# A helical minibinder against S-adenosylmethionine decarboxylase proenzyme

Target, from Paraglaciecola: MQNNYTPGKHLLLDLYQARNLSDISSVEQALMEAASACDAIVLQKNFHSFGEEQGITGMLLLSESHISIHTWPESHFAAVDIFMCGNCDPNLALAPIKKHFCPERVDVREFDRGTLLKKPLQIDGSI

Starting binder, 81 residues: GYGEEDYQRVLSLYKDPEERESFKSFYNEAREFIEKYSDFYAKMVRLLMDEVMKGKLSAKTANEFLPHIQETVELVQASRQ

Co-folded model of the target and the binder:
Amino acid sequence: MQNNYTPGKHLLLDLYQARNLSDISSVEQALMEAASACDAIVLQKNFHSFGEEQGITGMLLLSESHISIHTWPESHFAAVDIFMCGNCDPNLALAPIKKHFCPERVDVREFDRGTLLKKPLQIDGSI
Amino acid sequence: GYGEEDYQRVLSLYKDPEERESFKSFYNEAREFIEKYSDFYAKMVRLLMDEVMKGKLSAKTANEFLPHIQETVELVQASRQ
């Protein structure tokens, strides 16, 4: 039985000097490959282009998880937000994201969610 | 920027009550975000607002993007403190 209180992991990826930020099909494919690398099942996808020079905003809705991206082609910058629940490791998404966007630098920030609920609900004081 | 007349004009185009509430929520949250921040994310929210106010994007769909932008900014702010 799956533990509903398993902590989630949130990654924020800042991609500097990135490429391929304006083609909505390419951006969508990058996120689909990122989800596949994490063994995540995609439930819905939404992507919107503001025009070739103004970027893309997009997201994949996953089972109890999500991936979003925002691109600024004029600044060669993209922000990727990856949230995964359970035993999924969002760090596995880094490789396909780096492959698709070819950034010169990636800054990664990681946050644990639900840290007060890391252990199963137990009353006997066991760790 | 968009004002009360723009808000009421676009609101009147939504006939379904659920779509009207989606627009009200989006407009107020996006406007508050744009007033509070001046970074890349605020620029993205301005683009979303423009698309919705011009009828190029539904408020329902915009509400699927805006919360992710808000959450990312909240996490960025938390990481700086």

The site was a β-sheet face of the target and its adjoining loops, mixing aromatic and nonpolar residues (L12, F50, M59, W72, F111) with histidines and charged groups (D14, E74, D81, R109). Binder helices 3 and 4 lay across it. All structures and binding outcomes here were computed, not measured. Each variant was built from, and compared with, the best binder so far, the incumbent.

## Helix 4 and its neighbours

Under V76T, predicted interaction with the target was essentially unaffected, and valine stayed. It had rested against target R109, whereas threonine, similar in size but polar, only grazed target L12 and R109.

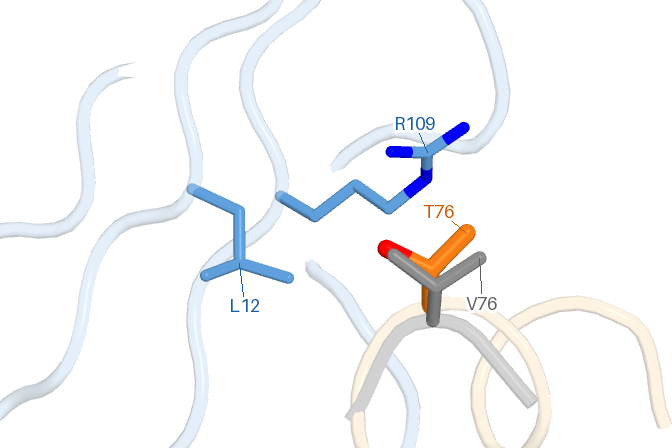
V76T beside target L12 and R109, with the old side chain gray, the new one orange and target residues blue. Each close-up shows one of several predicted models, with close polar atoms joined by dashes; the text goes by what most predictions agree on, which may be fewer bonds.

What F65N with T72K did to predicted binding was weaken it greatly. Binder F65 had spread over target N46, F47, H48, T57, G58 and M59, and binder T72 had hydrogen-bonded to target D81. The variant could not be placed reliably, so its contacts offered no explanation.

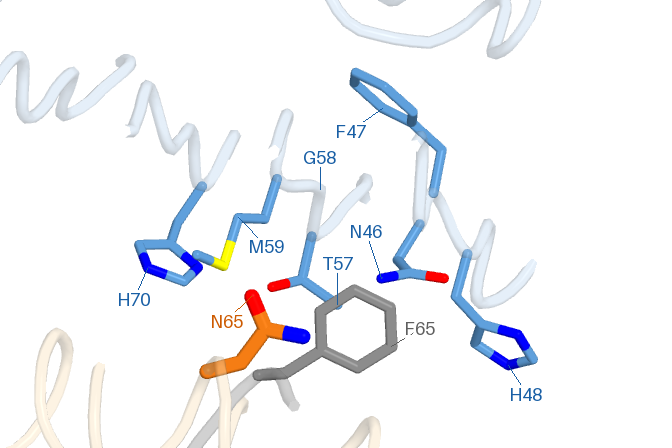
F65N among target N46, F47, H48, T57 and M59.

The variant with M44P and F65M was predicted to bind far less strongly than the incumbent. Binder M44 had touched target F50, H70 and W72; proline, which also tends to disrupt helices, kept only W72. Methionine at 65 covered less of the sheet, and binder Y41 lost its contacts.

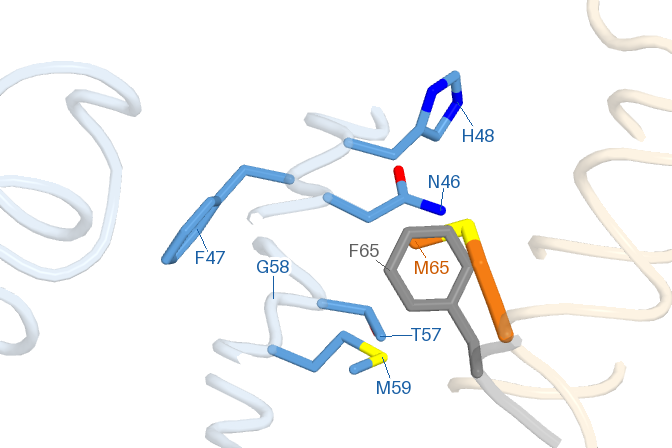
F65M against target N46, F47, H48, T57 and M59.

With V76K, the modelled grip on the target tightened, and this variant became the incumbent. Where valine had met target R109, lysine lay along target L12 and formed a salt bridge with target D14. Its long, positively tipped chain probably supplied a reach and charge that valine and threonine lacked.

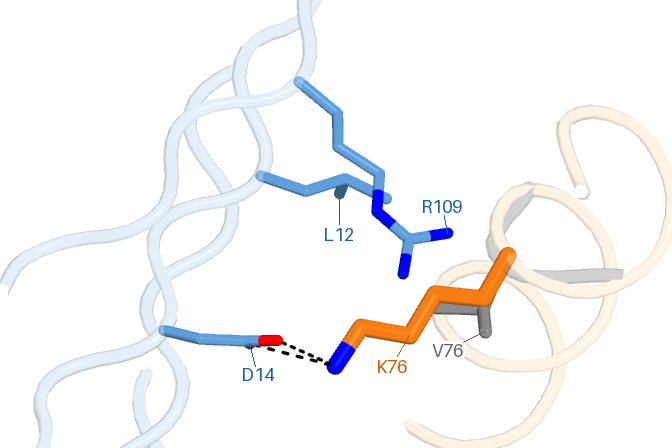
V76K with target L12, D14 and R109.

Under L57F with L75Y, predicted interaction was strongly disfavoured. Binder position 57 still touched target H48. Tyrosine kept target H10 and F111 and gained a hydrogen bond to target R113, but both it and binder K76 lost target L12. The new bond may have been a poor trade for that nonpolar packing.

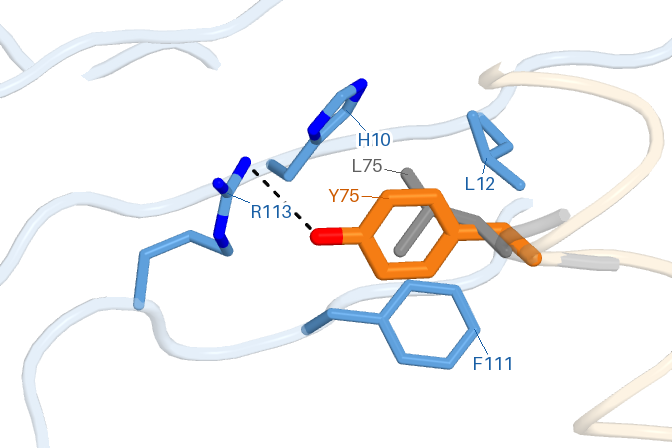
L75Y with target H10, L12, F111 and R113.

What F65M alone did to computed binding was weaken it sharply. Methionine still reached target N46, F47, H48 and T57, but not G58 or M59. This isolated the position's importance and suggested that a flexible hydrophobic chain could not replace a broad, flat ring.

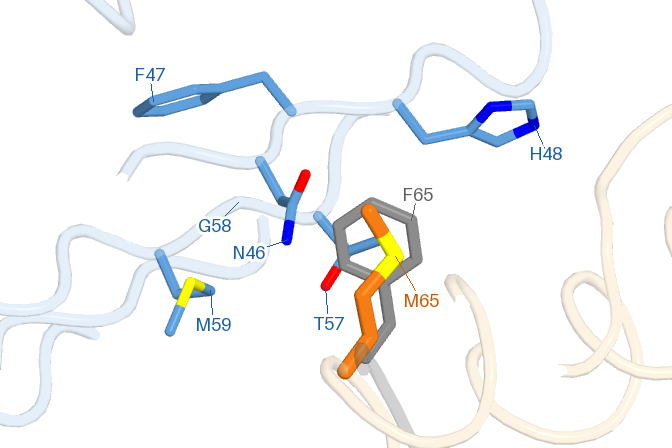
F65M over target N46, F47, H48, T57, G58 and M59.

## Both helices across the sheet

The variant carrying Y41I and M44L was expected to bind much less strongly than the incumbent. Leucine kept methionine's partners, target F50, H70 and W72. Isoleucine only brushed target W72, where tyrosine had pressed against both it and target A79. The lost ring seemed the likelier cause, though neither substitution was tested alone.

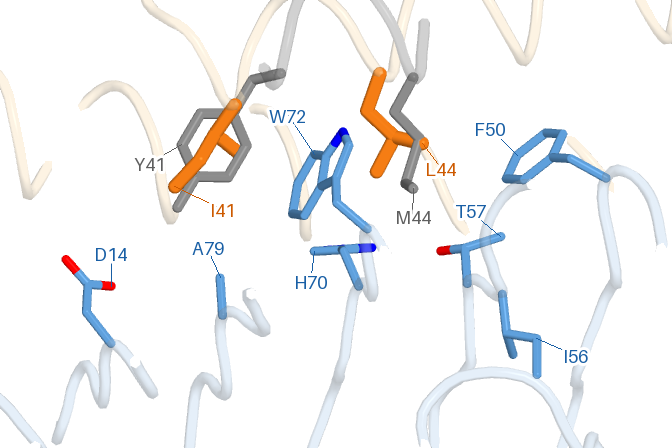
Y41I and M44L near target F50, H70, W72 and A79.

With K43N and F65D, the predicted grip loosened severely, and no dependable bound arrangement emerged. Asparagine removed the charge that had paired with target E74, while aspartate put a charge where the ring had been. Burying a carboxylate there would plausibly be costly.

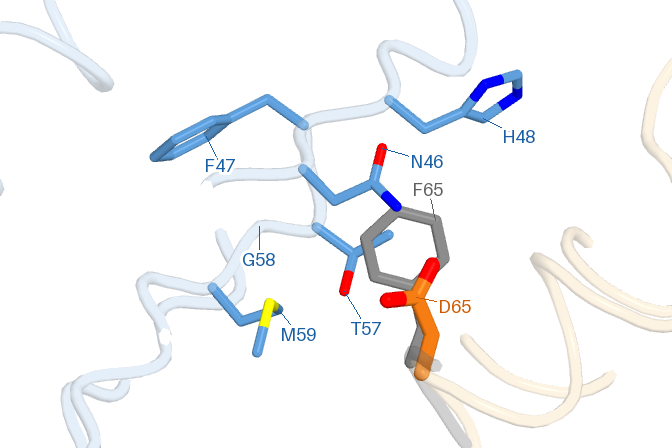
F65D, laid onto the earlier design's pose, near target N46, H48, T57 and M59.

Under F65V with L75A, modelled interaction was heavily disfavoured. Valine retained only target T57, and alanine only target L12. Binder E51, H68 and E71 also lost contacts, so shrinking these side chains appeared to loosen packing beyond their own patches.

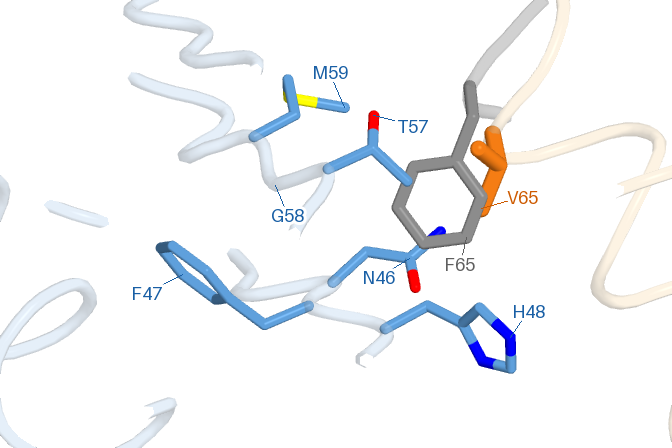
F65V facing target N46, F47, H48, T57 and M59.

The effect of Y41Q with H68V on predicted binding was to weaken it greatly. Glutamine found no lasting partner, and valine only skimmed the patch where histidine had met target M59, H66 and S68. Binder F40 also lost target S75. New contacts from binder K43 to target Q54 and W72 evidently did not compensate.

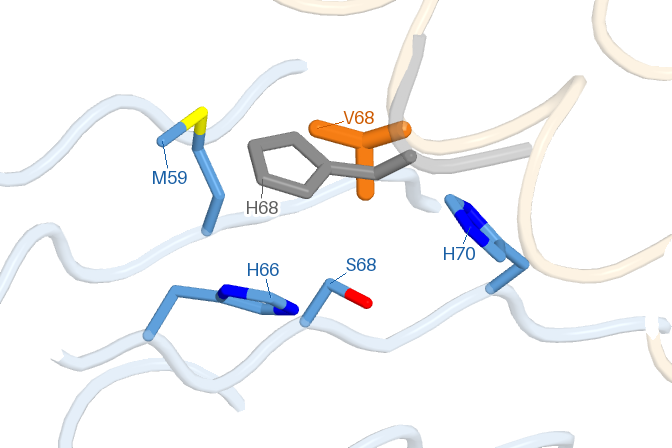
H68V with target M59, H66, S68 and H70.

## Helix 3 and the rim of the site

The variant with L47R and P67E was predicted to bind more strongly than the incumbent, and both substitutions were carried forward. Arginine preserved leucine's packing against target F50 and Q54, adding a hydrogen bond to the Q54 backbone and a salt bridge with target E74. Binder T72 also gained target L12. Position 67 made no stable contact before or after, but removing proline may have steadied helix 4, so the credit could not be divided.

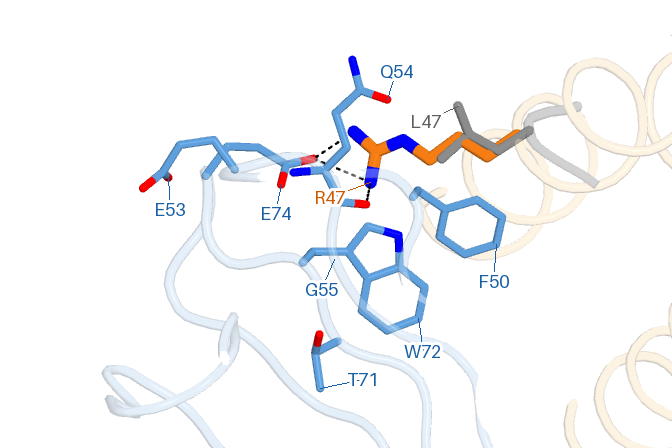
L47R near target F50, Q54, W72 and E74.

With K56R and E64Q, the computed grip neither tightened nor loosened appreciably, and the incumbent stood. Binder position 56 still only grazed target H48. Glutamine kept glutamate's hydrogen bond to target N46, which apparently needed no charge.

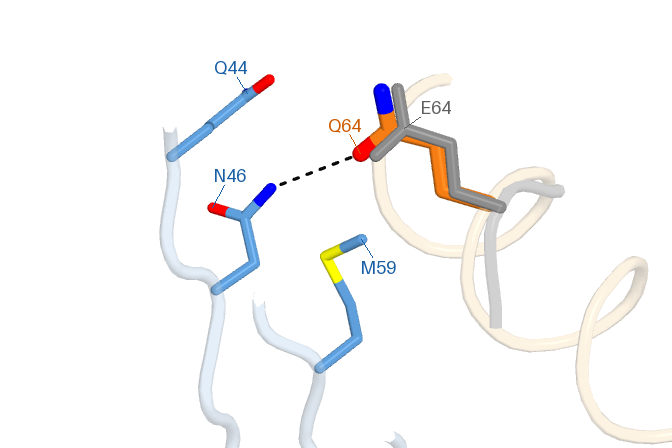
E64Q beside target Q44, N46 and M59.

Under K43H with L48A, predicted interaction was strongly disfavoured. Histidine, shorter and mostly neutral, lost the salt bridge to target E74. Alanine still touched target F50, though with less surface to offer than leucine, and binder H68 lost target S68. Either substitution could have been responsible.

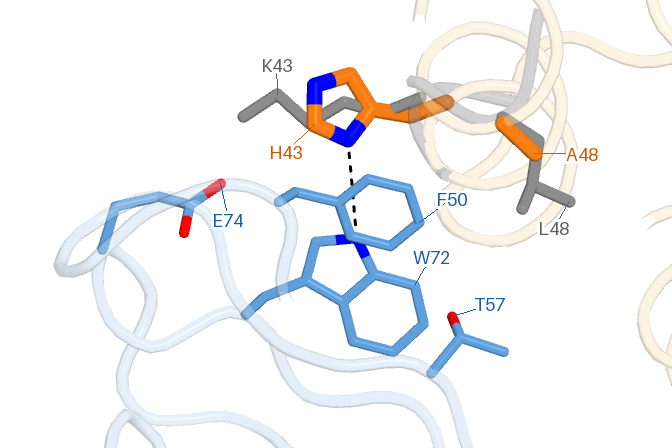
K43H and L48A with target F50, T57, W72 and E74.

What F40R with E51S did to modelled binding was strengthen it, making this variant the incumbent. Arginine kept the backbone hydrogen bond to target W72 and the packing against target W72 and F77, but lost target S75. Serine still hydrogen-bonded to target H48 but left target F50, and binder T72 lost target L12. These contacts did not explain the gain.

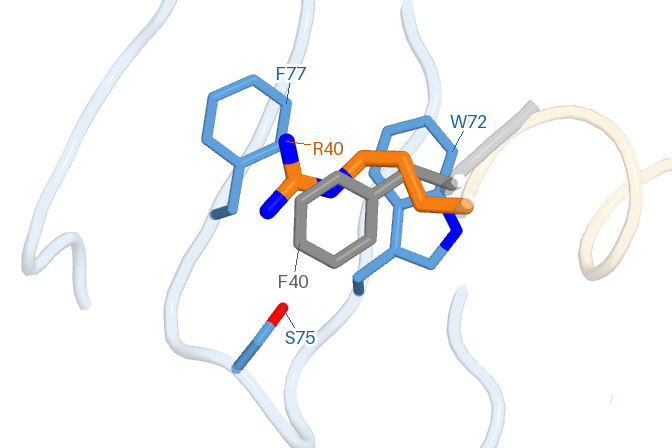
F40R against target W72, S75 and F77.

## Charged positions on both helices

The variant with K76L and A78W was predicted to bind about as strongly as the incumbent and was not kept. Leucine touched target L12 and R109, as lysine by then did, but gave up the salt bridge to target D14. Binder S79 lost its hydrogen bond to target R109. Tryptophan's new contacts with target F111 and T115 may have offset those losses.

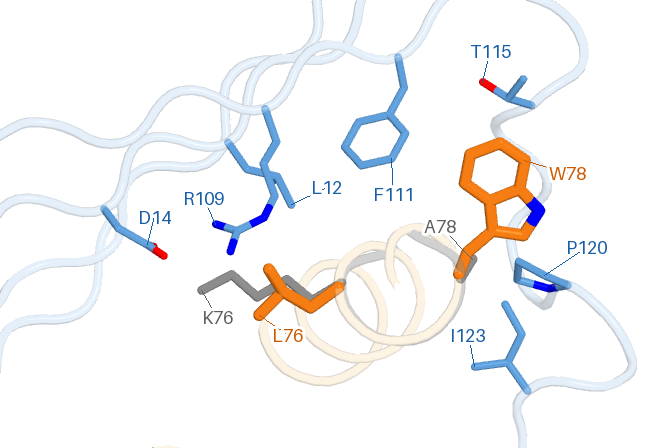
K76L and A78W near target L12, D14, R109, F111 and T115.

With R47L and E71L, the predicted grip stayed much the same, and the incumbent remained. Leucine at 47 kept the packing but lost arginine's bonds to target Q54 and E74. Leucine at 71 still touched target H10 and removed a negative charge near target D81. Relief of that repulsion may have balanced the lost bonds.

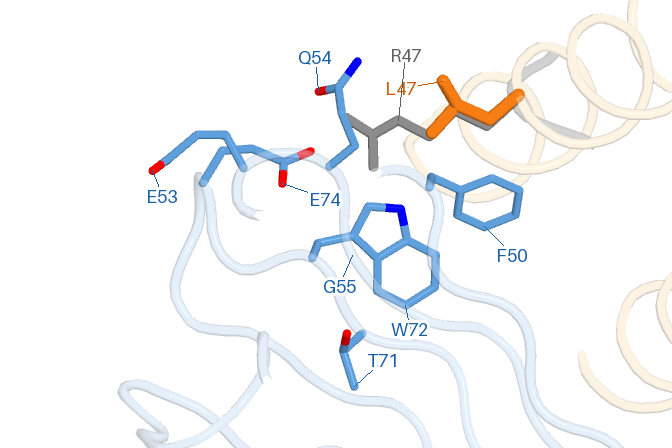
R47L near target F50, Q54, W72 and E74.

## The whole interface

The best design carried F40R, L47R, E51S, P67E and V76K, and was predicted to bind far better than the starting binder.

Its sequence: GYGEEDYQRVLSLYKDPEERESFKSFYNEAREFIEKYSDRYAKMVRRLMDSVMKGKLSAKTANEFLEHIQETVELKQASRQ

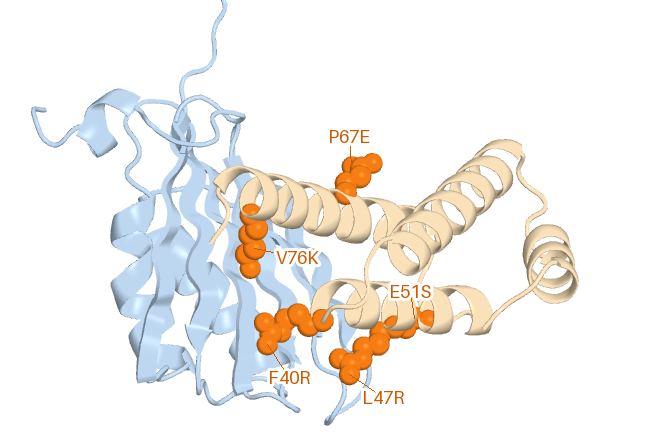
The final complex, with the target pale blue, the binder pale orange and side chains that differ from the start as orange spheres.

The predictions favoured phenylalanine at binder position 65, spanning the target strands around H48 and M59. Every variant replacing it fared far worse, even with methionine as the only change. They also favoured keeping rings at binder Y41 and H68 and nonpolar bulk at M44, L48 and L75, although that evidence came from paired substitutions.

Around this core, they favoured long, positive side chains near target acids: most clearly binder K76 beside target D14, and less certainly binder K43 and R47 beside target E74. Binder positions 40, 51, 56 and 64 accepted changes that preserved their main contacts. The changes to avoid were shrinking the core side chains, making them polar, and probably placing proline within an interface helix.